# Working notes: a minibinder against a RelE/ParE family toxin

The target is a type II toxin-antitoxin system RelE/ParE family toxin from the Rhizobium/Agrobacterium group.

Target sequence: MPAKLFWTPKARVDVKSIYIKMREEQPRSSDRYFANIRRKVELLIEHPRLGERHPEVFRTARMLVEAPYVILYEIRPDTDDGPIDTVEIVRVVDGRRDLSALYKT

Starting binder, 92 residues: MIEQTYNRVVKNTDGEEVPVKAVARYEPGDEVATIRITADDGGERVDIEAEVSLKGEVLRISDLNAIEDPRQFVYDDLFEDVAEAFAEFLNQ

Here is the predicted structure of the unmutated complex.
């Protein structure tokens, strides 16, 4: 069965914040950019392990880049092989910022 | 199965008011409920679903029609509103 895709509420807030910022700064580019994010997320359904592990961000983190932003996500089960049940988009953030802020506990 | 329908109006990113249907569902014994939001936003279908706690907290969101317009984030606040109303209904 294909993996189910979910978004955390915080990842949805992240996307909202990006849209608002782009509308102010680069309004003509925003639709293309979000289409590119959507396409990357759809690739994760087909290829859940496409993003490399980034445990320095948080233990189960995987990352896929859509510059200047990164898509932080998890897969379940958190394995290197075998079938995947879910892909969950945890955050969508500017890759130039200190990603350790997501890791701080 | 317990089900309630909520009709709301959401202002989209263009400032237009969009009528929205939210259907909350709960199977007694489950730890979560679901809320499915549907609307026609200027000819674009909105069909998103959230899992919510019985205290009204949104836990995760999915897009049921596989096409996501990033402007659809305007509907996310409705999940919280409906989750609160449904939790109150269940507590009767």
């Amino acid at each position: 069965m294909p993996a189910k895709l979910f978004w955390t509420p915080k990842a949805r807030v992240d996307v909202k914040s990006i849209y608002i910022k782009m509308r102010e700064e680069q309004p003509r580019s925003s639709d293309r950019y979000f289409a590119n994010i959507r396409r990357k997320v759809e690739l994760l359904i087909e290829h859940p392990r496409l993003g490399e592990r980034h445990p320095e961000v948080f233990r189960t983190a995987r990352m896929l880049v859509e510059a200047p932003y990164v898509i932080l996500y998890e897969i379940r089960p958190d394995t290197d092989d075998g079938p995947i049940d879910t892909v969950e988009i945890v955050r969508v953030v500017d890759g130039r910022r200190d990603l350790s802020a997501l890791y701080k506990t | 199965m317990i089900e309630q329908t909520y009709n709301r109006v959401v202002k989209n990113t263009d400032g237009e008011e969009v009528p929205v249907k939210a259907v909350a569902r709960y199977e007694p014994g489950d730890e979560v409920a679901t809320i499915r939001i549907t609307a026609d936003d200027g000819g674009e279908r909105v069909d998103i679903e959230a899992e919510v706690s019985l205290k009204g907290e949104v836990l995760r969101i999915s897009d049921l029609n596989a096409i996501e317009d990033p402007r659809q984030f305007v509907y996310d606040d409705l999940f919280e509103d409906v989750a609160e109303a449904f939790a109150e209904f269940l507590n009767q």

Every structure and every verdict on binding below is computed, and nothing here has been measured.

## The binder strand at R60 and I61

The first mutation is R60Q. R60 sits on a binder strand, where it lies against the target's F6, forms a salt bridge with the target's E88 and has a like charge, the target's R76, close by. The mutant ranks far lower than the starting design, which stays the best design so far. The predicted complex no longer settles into a dependable pose, so no contacts can be read for Q60. Glutamine is polar but uncharged, so the loss of the charge pairing with E88 probably contributes.

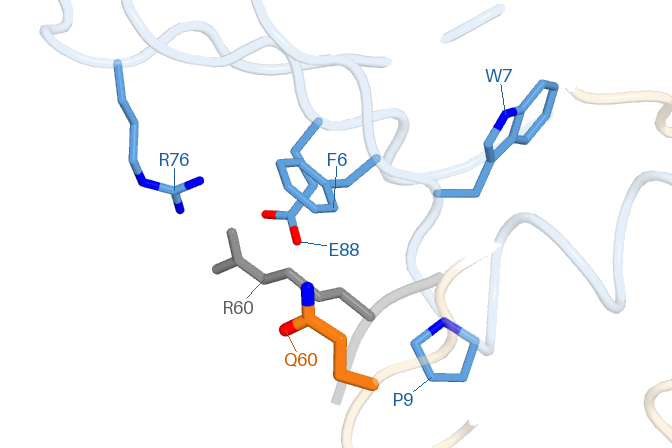
Close-up of R60Q, with the old side chain in gray, the new one in orange and the target's F6, W7, P9, R76 and E88 in blue. Dashes in these pictures mark polar contacts in a single prediction; the discussion ignores those that don't recur across predictions.

The next mutant is R60W + I61F. Besides R60, it alters I61, which pairs with the target's W7 through a backbone-to-backbone hydrogen bond and rests its side chain on the target's R12. This mutant also ranks far lower, and the best design so far is unchanged. Again the prediction gives no trustworthy placement. Tryptophan cannot replace arginine's charge, and both new side chains are bulky aromatics, but the pair does not show which mutation does the harm.

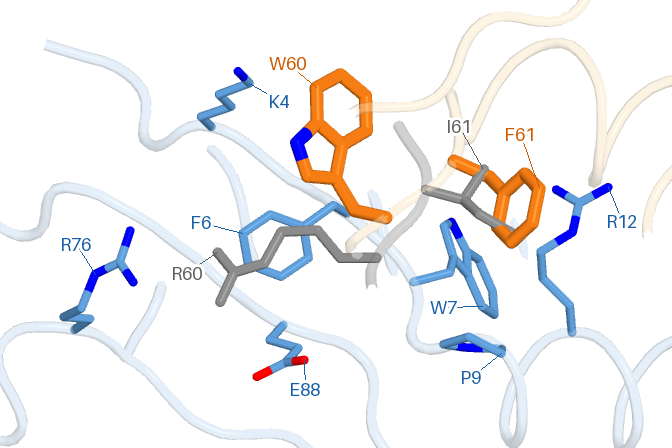
Close-up of R60W + I61F, with the target's K4, F6, W7, P9, R12, R76 and E88.

## The loop at E68 and the edge at V58

E68F changes a loop residue just ahead of the binder's first helix. E68 does little in the starting design, only grazing the target's R38. The mutant ranks lower and is not carried forward. F68 does gain a broad set of neighbors on the target: W7, V15, F34, I37 and R38. Yet the whole pose shifts, and the binder's V58 loses its contact with the target's P9 while L64 picks up L5, W7 and E42. The likely reading is that the new aromatic contacts come at the cost of the original fit.

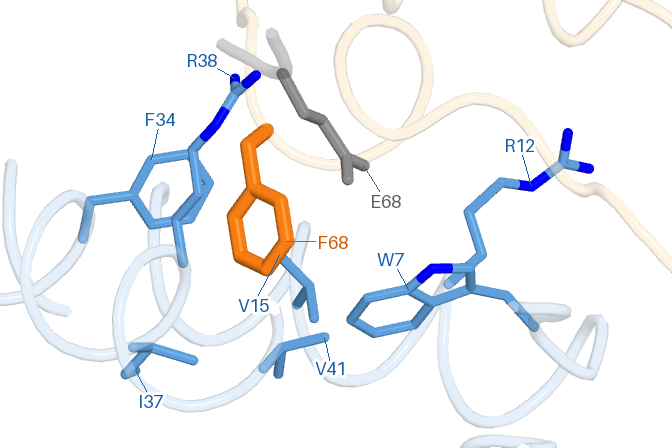
Close-up of E68F, with the target's W7, R12, V15, F34, I37, R38 and V41.

V58E + R71N touches two separate places. V58, in a loop, covers the target's P9, and R71, on the helix, lies against the target's Y19. The double mutant ranks far lower, so the starting design remains the best so far. No reliable pose survives from which to read contacts. Putting a charged glutamate where valine met a proline is a plausible problem, but R71N may matter as much; the two are never separated.

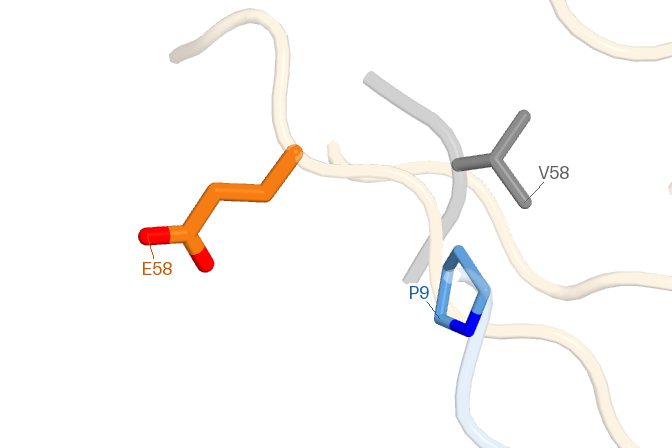
Close-up of V58E, laid onto the earlier design's pose, with the target's P9.

## The helix face at D76 and F73

D76W replaces a helix residue that both touches the target's R12 and forms a salt bridge with it. The mutant ranks far lower, and the best design so far stands. The predicted pose is lost. Tryptophan removes the negative charge that R12 was paired with and adds a great deal of bulk, and either could be responsible.

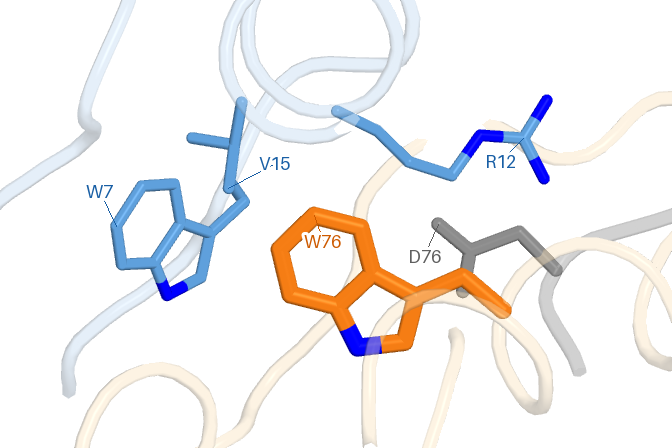
Close-up of D76W, with the target's W7, R12 and V15.

F73L is one helical turn earlier. F73 lies along the target's K16. This mutant ranks higher and becomes the best design so far, so L73 is carried forward. The smaller leucine now reaches R12 and V15 as well as K16. A compact, flexible greasy side chain probably settles among these three more easily than a rigid ring.

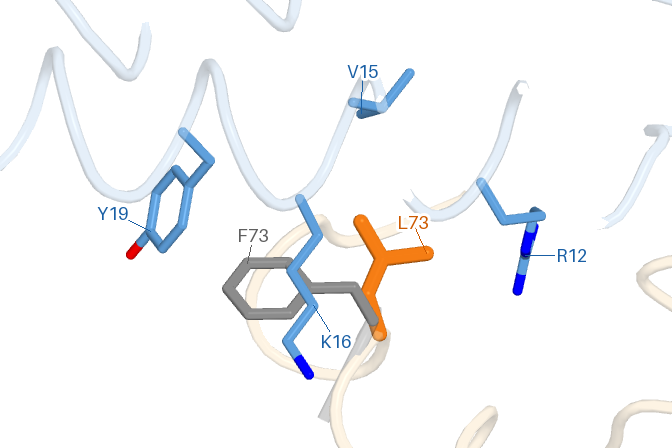
Close-up of F73L, with the target's R12, V15, K16 and Y19.

## The loop at 68, with L73 in place

E68F is tried on the new background, where E68 still has only a glancing contact with the target's R38. Here the mutant ranks higher, and F68 joins L73 in the best design so far. F68 meets the target's W7, V15 and R38, and its backbone also hydrogen-bonds to R38. The neighboring I67 gives up its own contact with R38. An aromatic ring suits this largely hydrophobic patch; the same mutation ranked lower before F73L, so its value seems to depend on its surroundings.

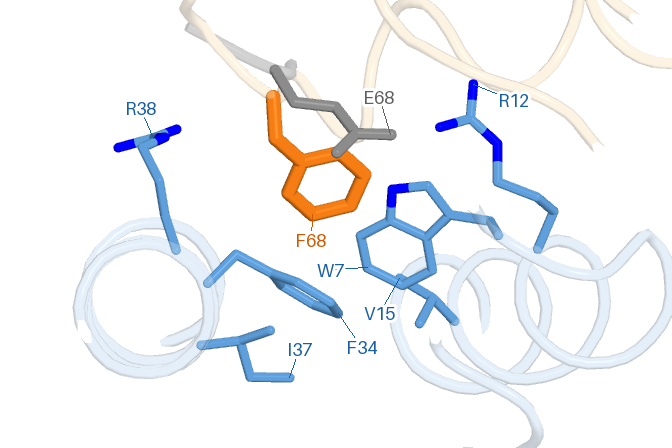
Close-up of E68F, with the target's W7, R12, V15, F34, I37 and R38.

## Around the helix: D76, L59 and P70

D76E keeps the negative charge but lengthens the side chain. D76 is in a salt bridge with the target's R12. The mutant ranks far lower and is set aside. E76 still lies against R12, but the salt bridge is gone, and L73 no longer touches R12. The extra length probably disturbs a closely fitted charge pair.

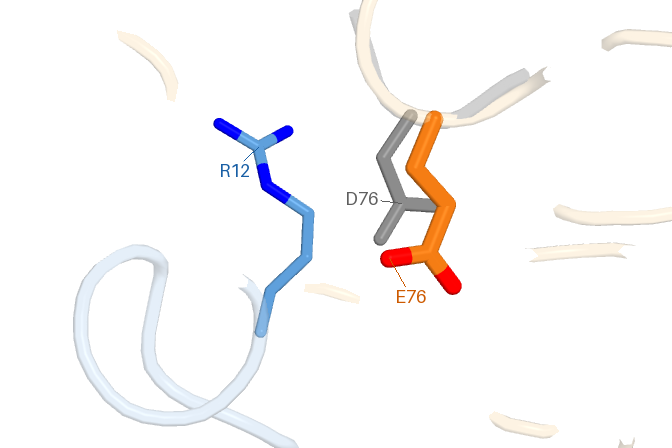
Close-up of D76E, with the target's R12.

L59T is on the strand, where L59 makes only light contact with the target's T8 and P9. The mutant ranks lower, leaving the best design so far as it was. T59 makes the same light contacts, so the interface does not explain the drop.

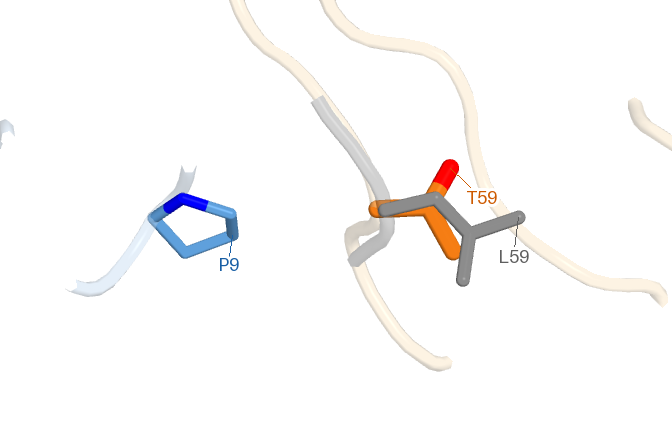
Close-up of L59T, with the target's P9.

P70A trims a residue at the start of the helix that touches the target's Y19 and F34. It ranks lower and is not kept. A70 still meets both residues, but its smaller side chain probably covers less of them.

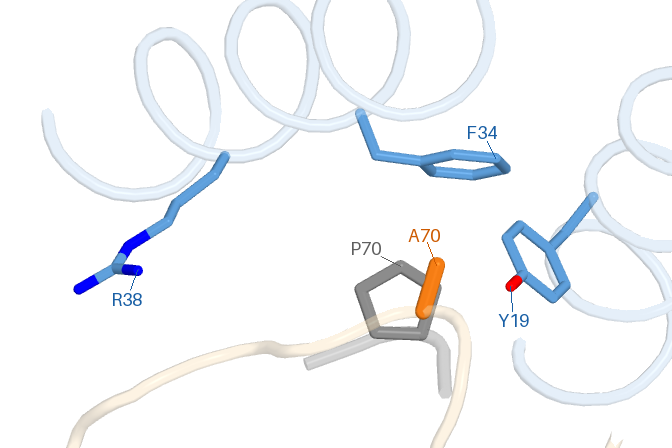
Close-up of P70A, with the target's Y19, F34 and R38.

## The Y19 side: positions 13 and 70

T13L + P70I changes two places that face the same part of the target. T13, in a loop, only brushes the target's R23, while P70 lies against Y19 and F34. The double mutant ranks higher, and both mutations enter the best design so far. L13 now rests on Y19, and I70 keeps P70's two partners. Elsewhere D76 gains side-chain packing against R12, while S62 loses its contact with F6. More hydrophobic surface near Y19 is a reasonable explanation, though the pair does not show how the gain is shared.

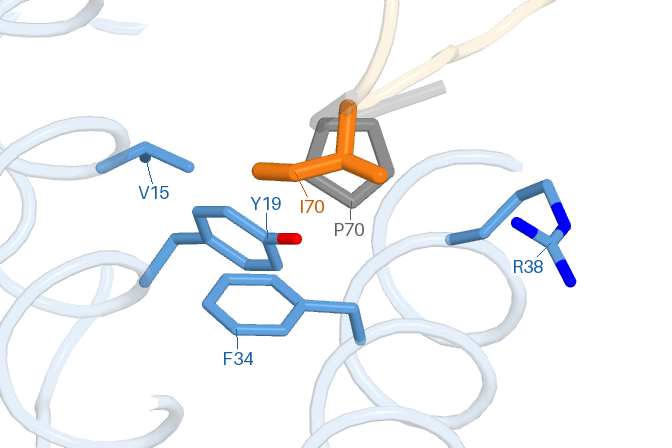
Close-up of P70I, with the target's V15, Y19, F34 and R38.

## The pocket under I67, and position 70 once more

I67A shortens a loop residue that now nestles against the target's V41, E42 and I45. The mutant ranks lower, so I67 stays. A67 keeps only E42, and a regained contact between S62 and F6 does not make up for it. Alanine is probably too small to fill the space.

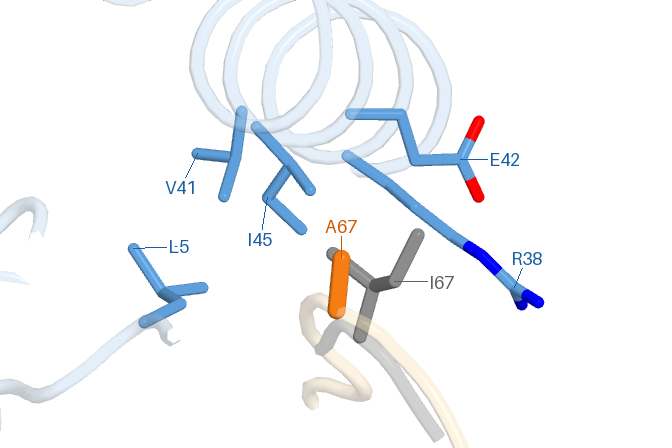
Close-up of I67A, with the target's L5, R38, V41, E42 and I45.

L59I + I70A pairs a subtle strand change with a large trim on the helix. L59 lightly touches the target's T8, P9 and E88; I70 covers Y19 and F34. The mutant ranks lower and is dropped. I59 loses its light touch on E88, and A70 still reaches Y19 and F34, while R60 gains a salt bridge with E88 and S62 meets F6. The lost bulk at 70 is a likely factor, in line with P70A, but L59I cannot be ruled out.

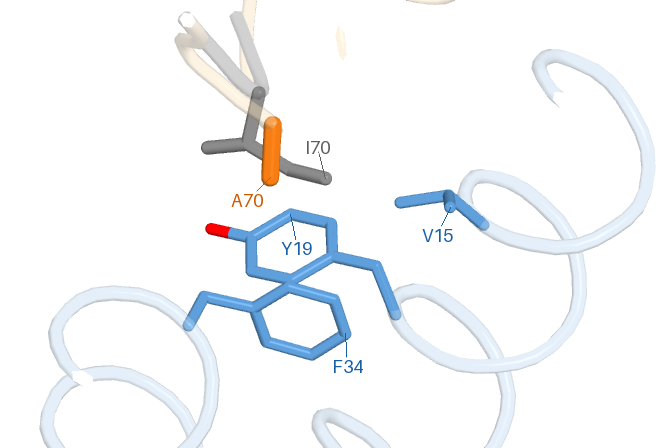
Close-up of I70A, with the target's V15, Y19 and F34.

## The charge at D77

D77E lengthens a helix side chain that forms a salt bridge with the target's K16. The mutant ranks level with the best design so far, which is left unchanged. E77 has no lasting contact with the target, so the predicted salt bridge at this position seems to add little.

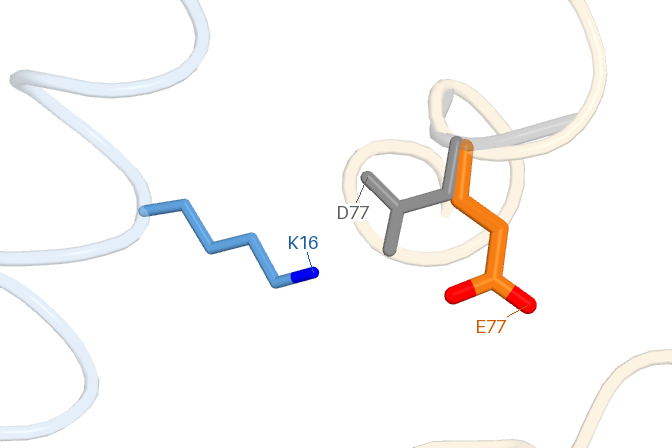
Close-up of D77E, with the target's K16.

## Fine-tuning 67 and 13

I67M keeps a hydrophobic side chain but swaps the branched shape for a longer, more flexible one. I67 is in contact with the target's V41, E42 and I45. The mutant ranks lower and is not carried forward. M67 touches R38 and E42 instead, and F68 loses I37. Methionine's different shape probably fits the V41 and I45 surface less well.

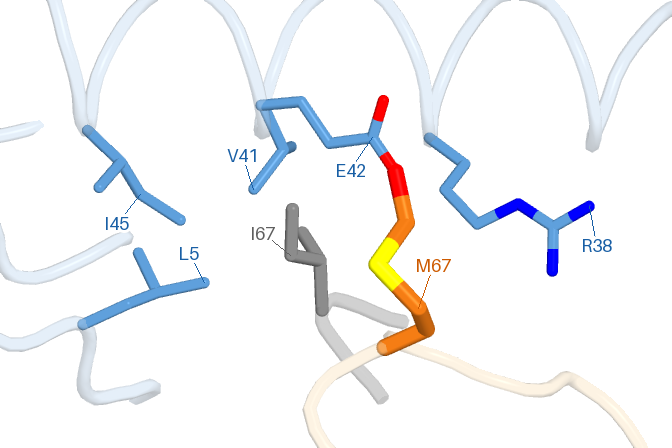
Close-up of I67M, with the target's L5, R38, V41, E42 and I45.

L13M exchanges one hydrophobic residue for another where L13 rests on the target's Y19. The two designs rank about the same, and L13 is retained. M13 keeps the contact with Y19, which suggests that either side chain serves here.

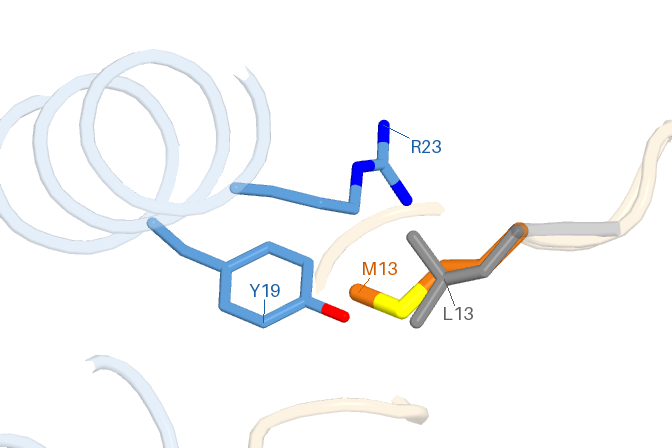
Close-up of L13M, with the target's Y19 and R23.

L13D puts a negative charge at the same spot, within reach of the target's R23. The mutant ranks lower, and the best design so far holds. D13 does form a salt bridge with R23 and a hydrogen bond to Y19, but F68 loses F34 and I37, and D76 loses its packing against R12. The new polar contacts apparently do not pay for the hydrophobic ones given up.

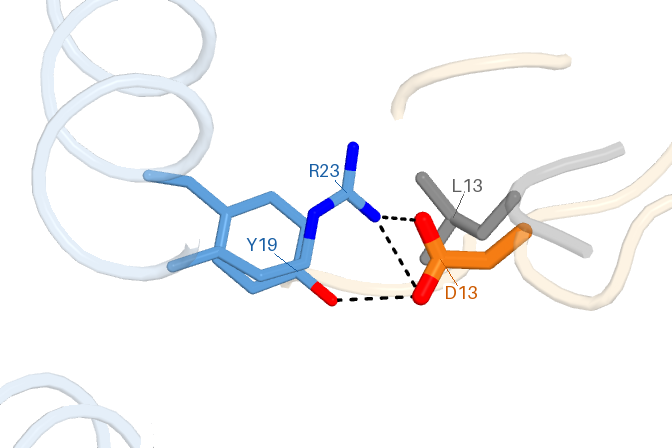
Close-up of L13D, with the target's Y19 and R23.

## The ring at 68 and the acid at 76

F68Y adds a single hydroxyl to a ring surrounded by the target's W7, V15, F34, I37 and R38. It ranks far lower and is rejected. Y68 keeps only W7, and I67 loses V41. A polar group is probably unwelcome in so hydrophobic a setting.

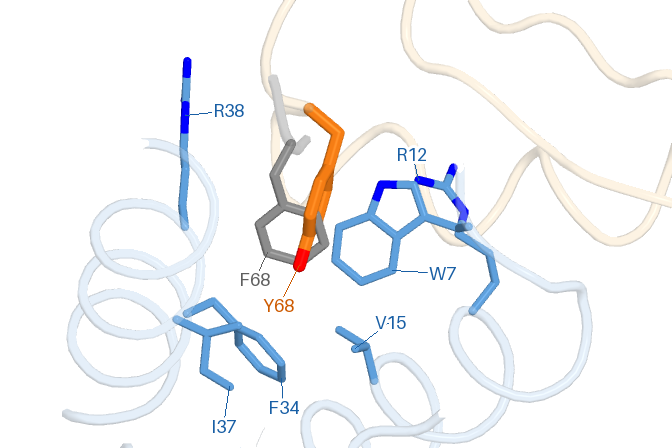
Close-up of F68Y, with the target's W7, R12, V15, F34, I37 and R38.

D76E is repeated now that L13 and I70 are present. D76 both packs against the target's R12 and forms a salt bridge with it. The mutant again ranks far lower, so D76 stays. This time no dependable pose remains. As before, a matching charge on a longer side chain seems not to be enough.

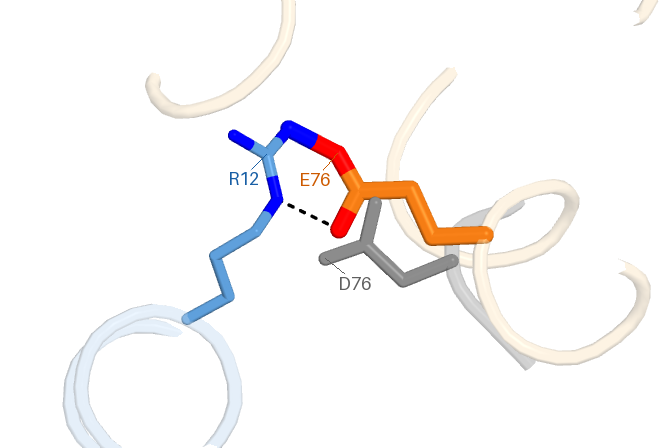
Close-up of D76E, with the target's R12.

## The design that stands

The overall best design carries T13L, E68F, P70I and F73L, and it ranks far higher than the starting design, with a confidently predicted interface.

Final binder sequence: MIEQTYNRVVKNLDGEEVPVKAVARYEPGDEVATIRITADDGGERVDIEAEVSLKGEVLRISDLNAIFDIRQLVYDDLFEDVAEAFAEFLNQ

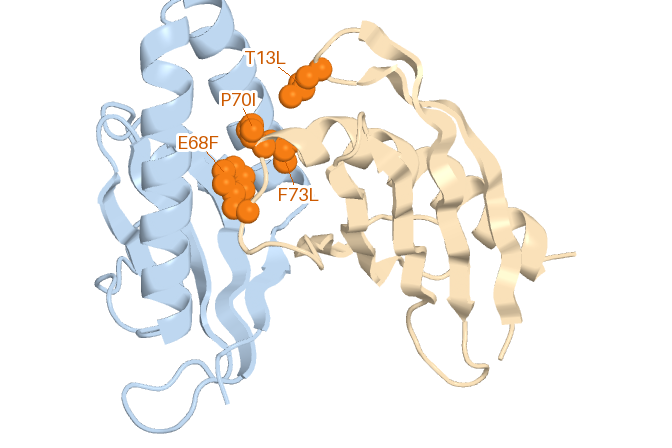
The whole final complex, with the target in pale blue, the binder in pale orange and the side chains that differ from the start as orange spheres.

## What this target wants from a binder

The predictions favor a hydrophobic core flanked by precise charges. At the center, position 68 calls for phenylalanine against W7, V15, F34, I37 and R38; tyrosine is best avoided, and the benefit over glutamate appears only once leucine is at 73. Position 73 favors leucine over phenylalanine, beside R12, V15 and K16. Position 67 wants isoleucine against V41, E42 and I45, since both alanine and methionine rank lower.

Near Y19, position 13 accepts leucine or methionine but not aspartate, even though aspartate can pair with R23. Position 70 needs more bulk than alanine; isoleucine looks suitable, but it was only introduced alongside T13L.

Among the charges, D76 is the most exacting: R12 calls for a short acid there, and neither glutamate nor tryptophan will do. R60 should keep its positive charge near E88, as the neutral glutamine ranks far lower. At 77, aspartate and glutamate are predicted to be equivalent.

On the strand, leucine at 59 is favored over threonine for reasons the contacts do not reveal. I61, V58 and R71 were changed only in combinations that ranked far lower, so keeping them is the cautious choice, not a proven need.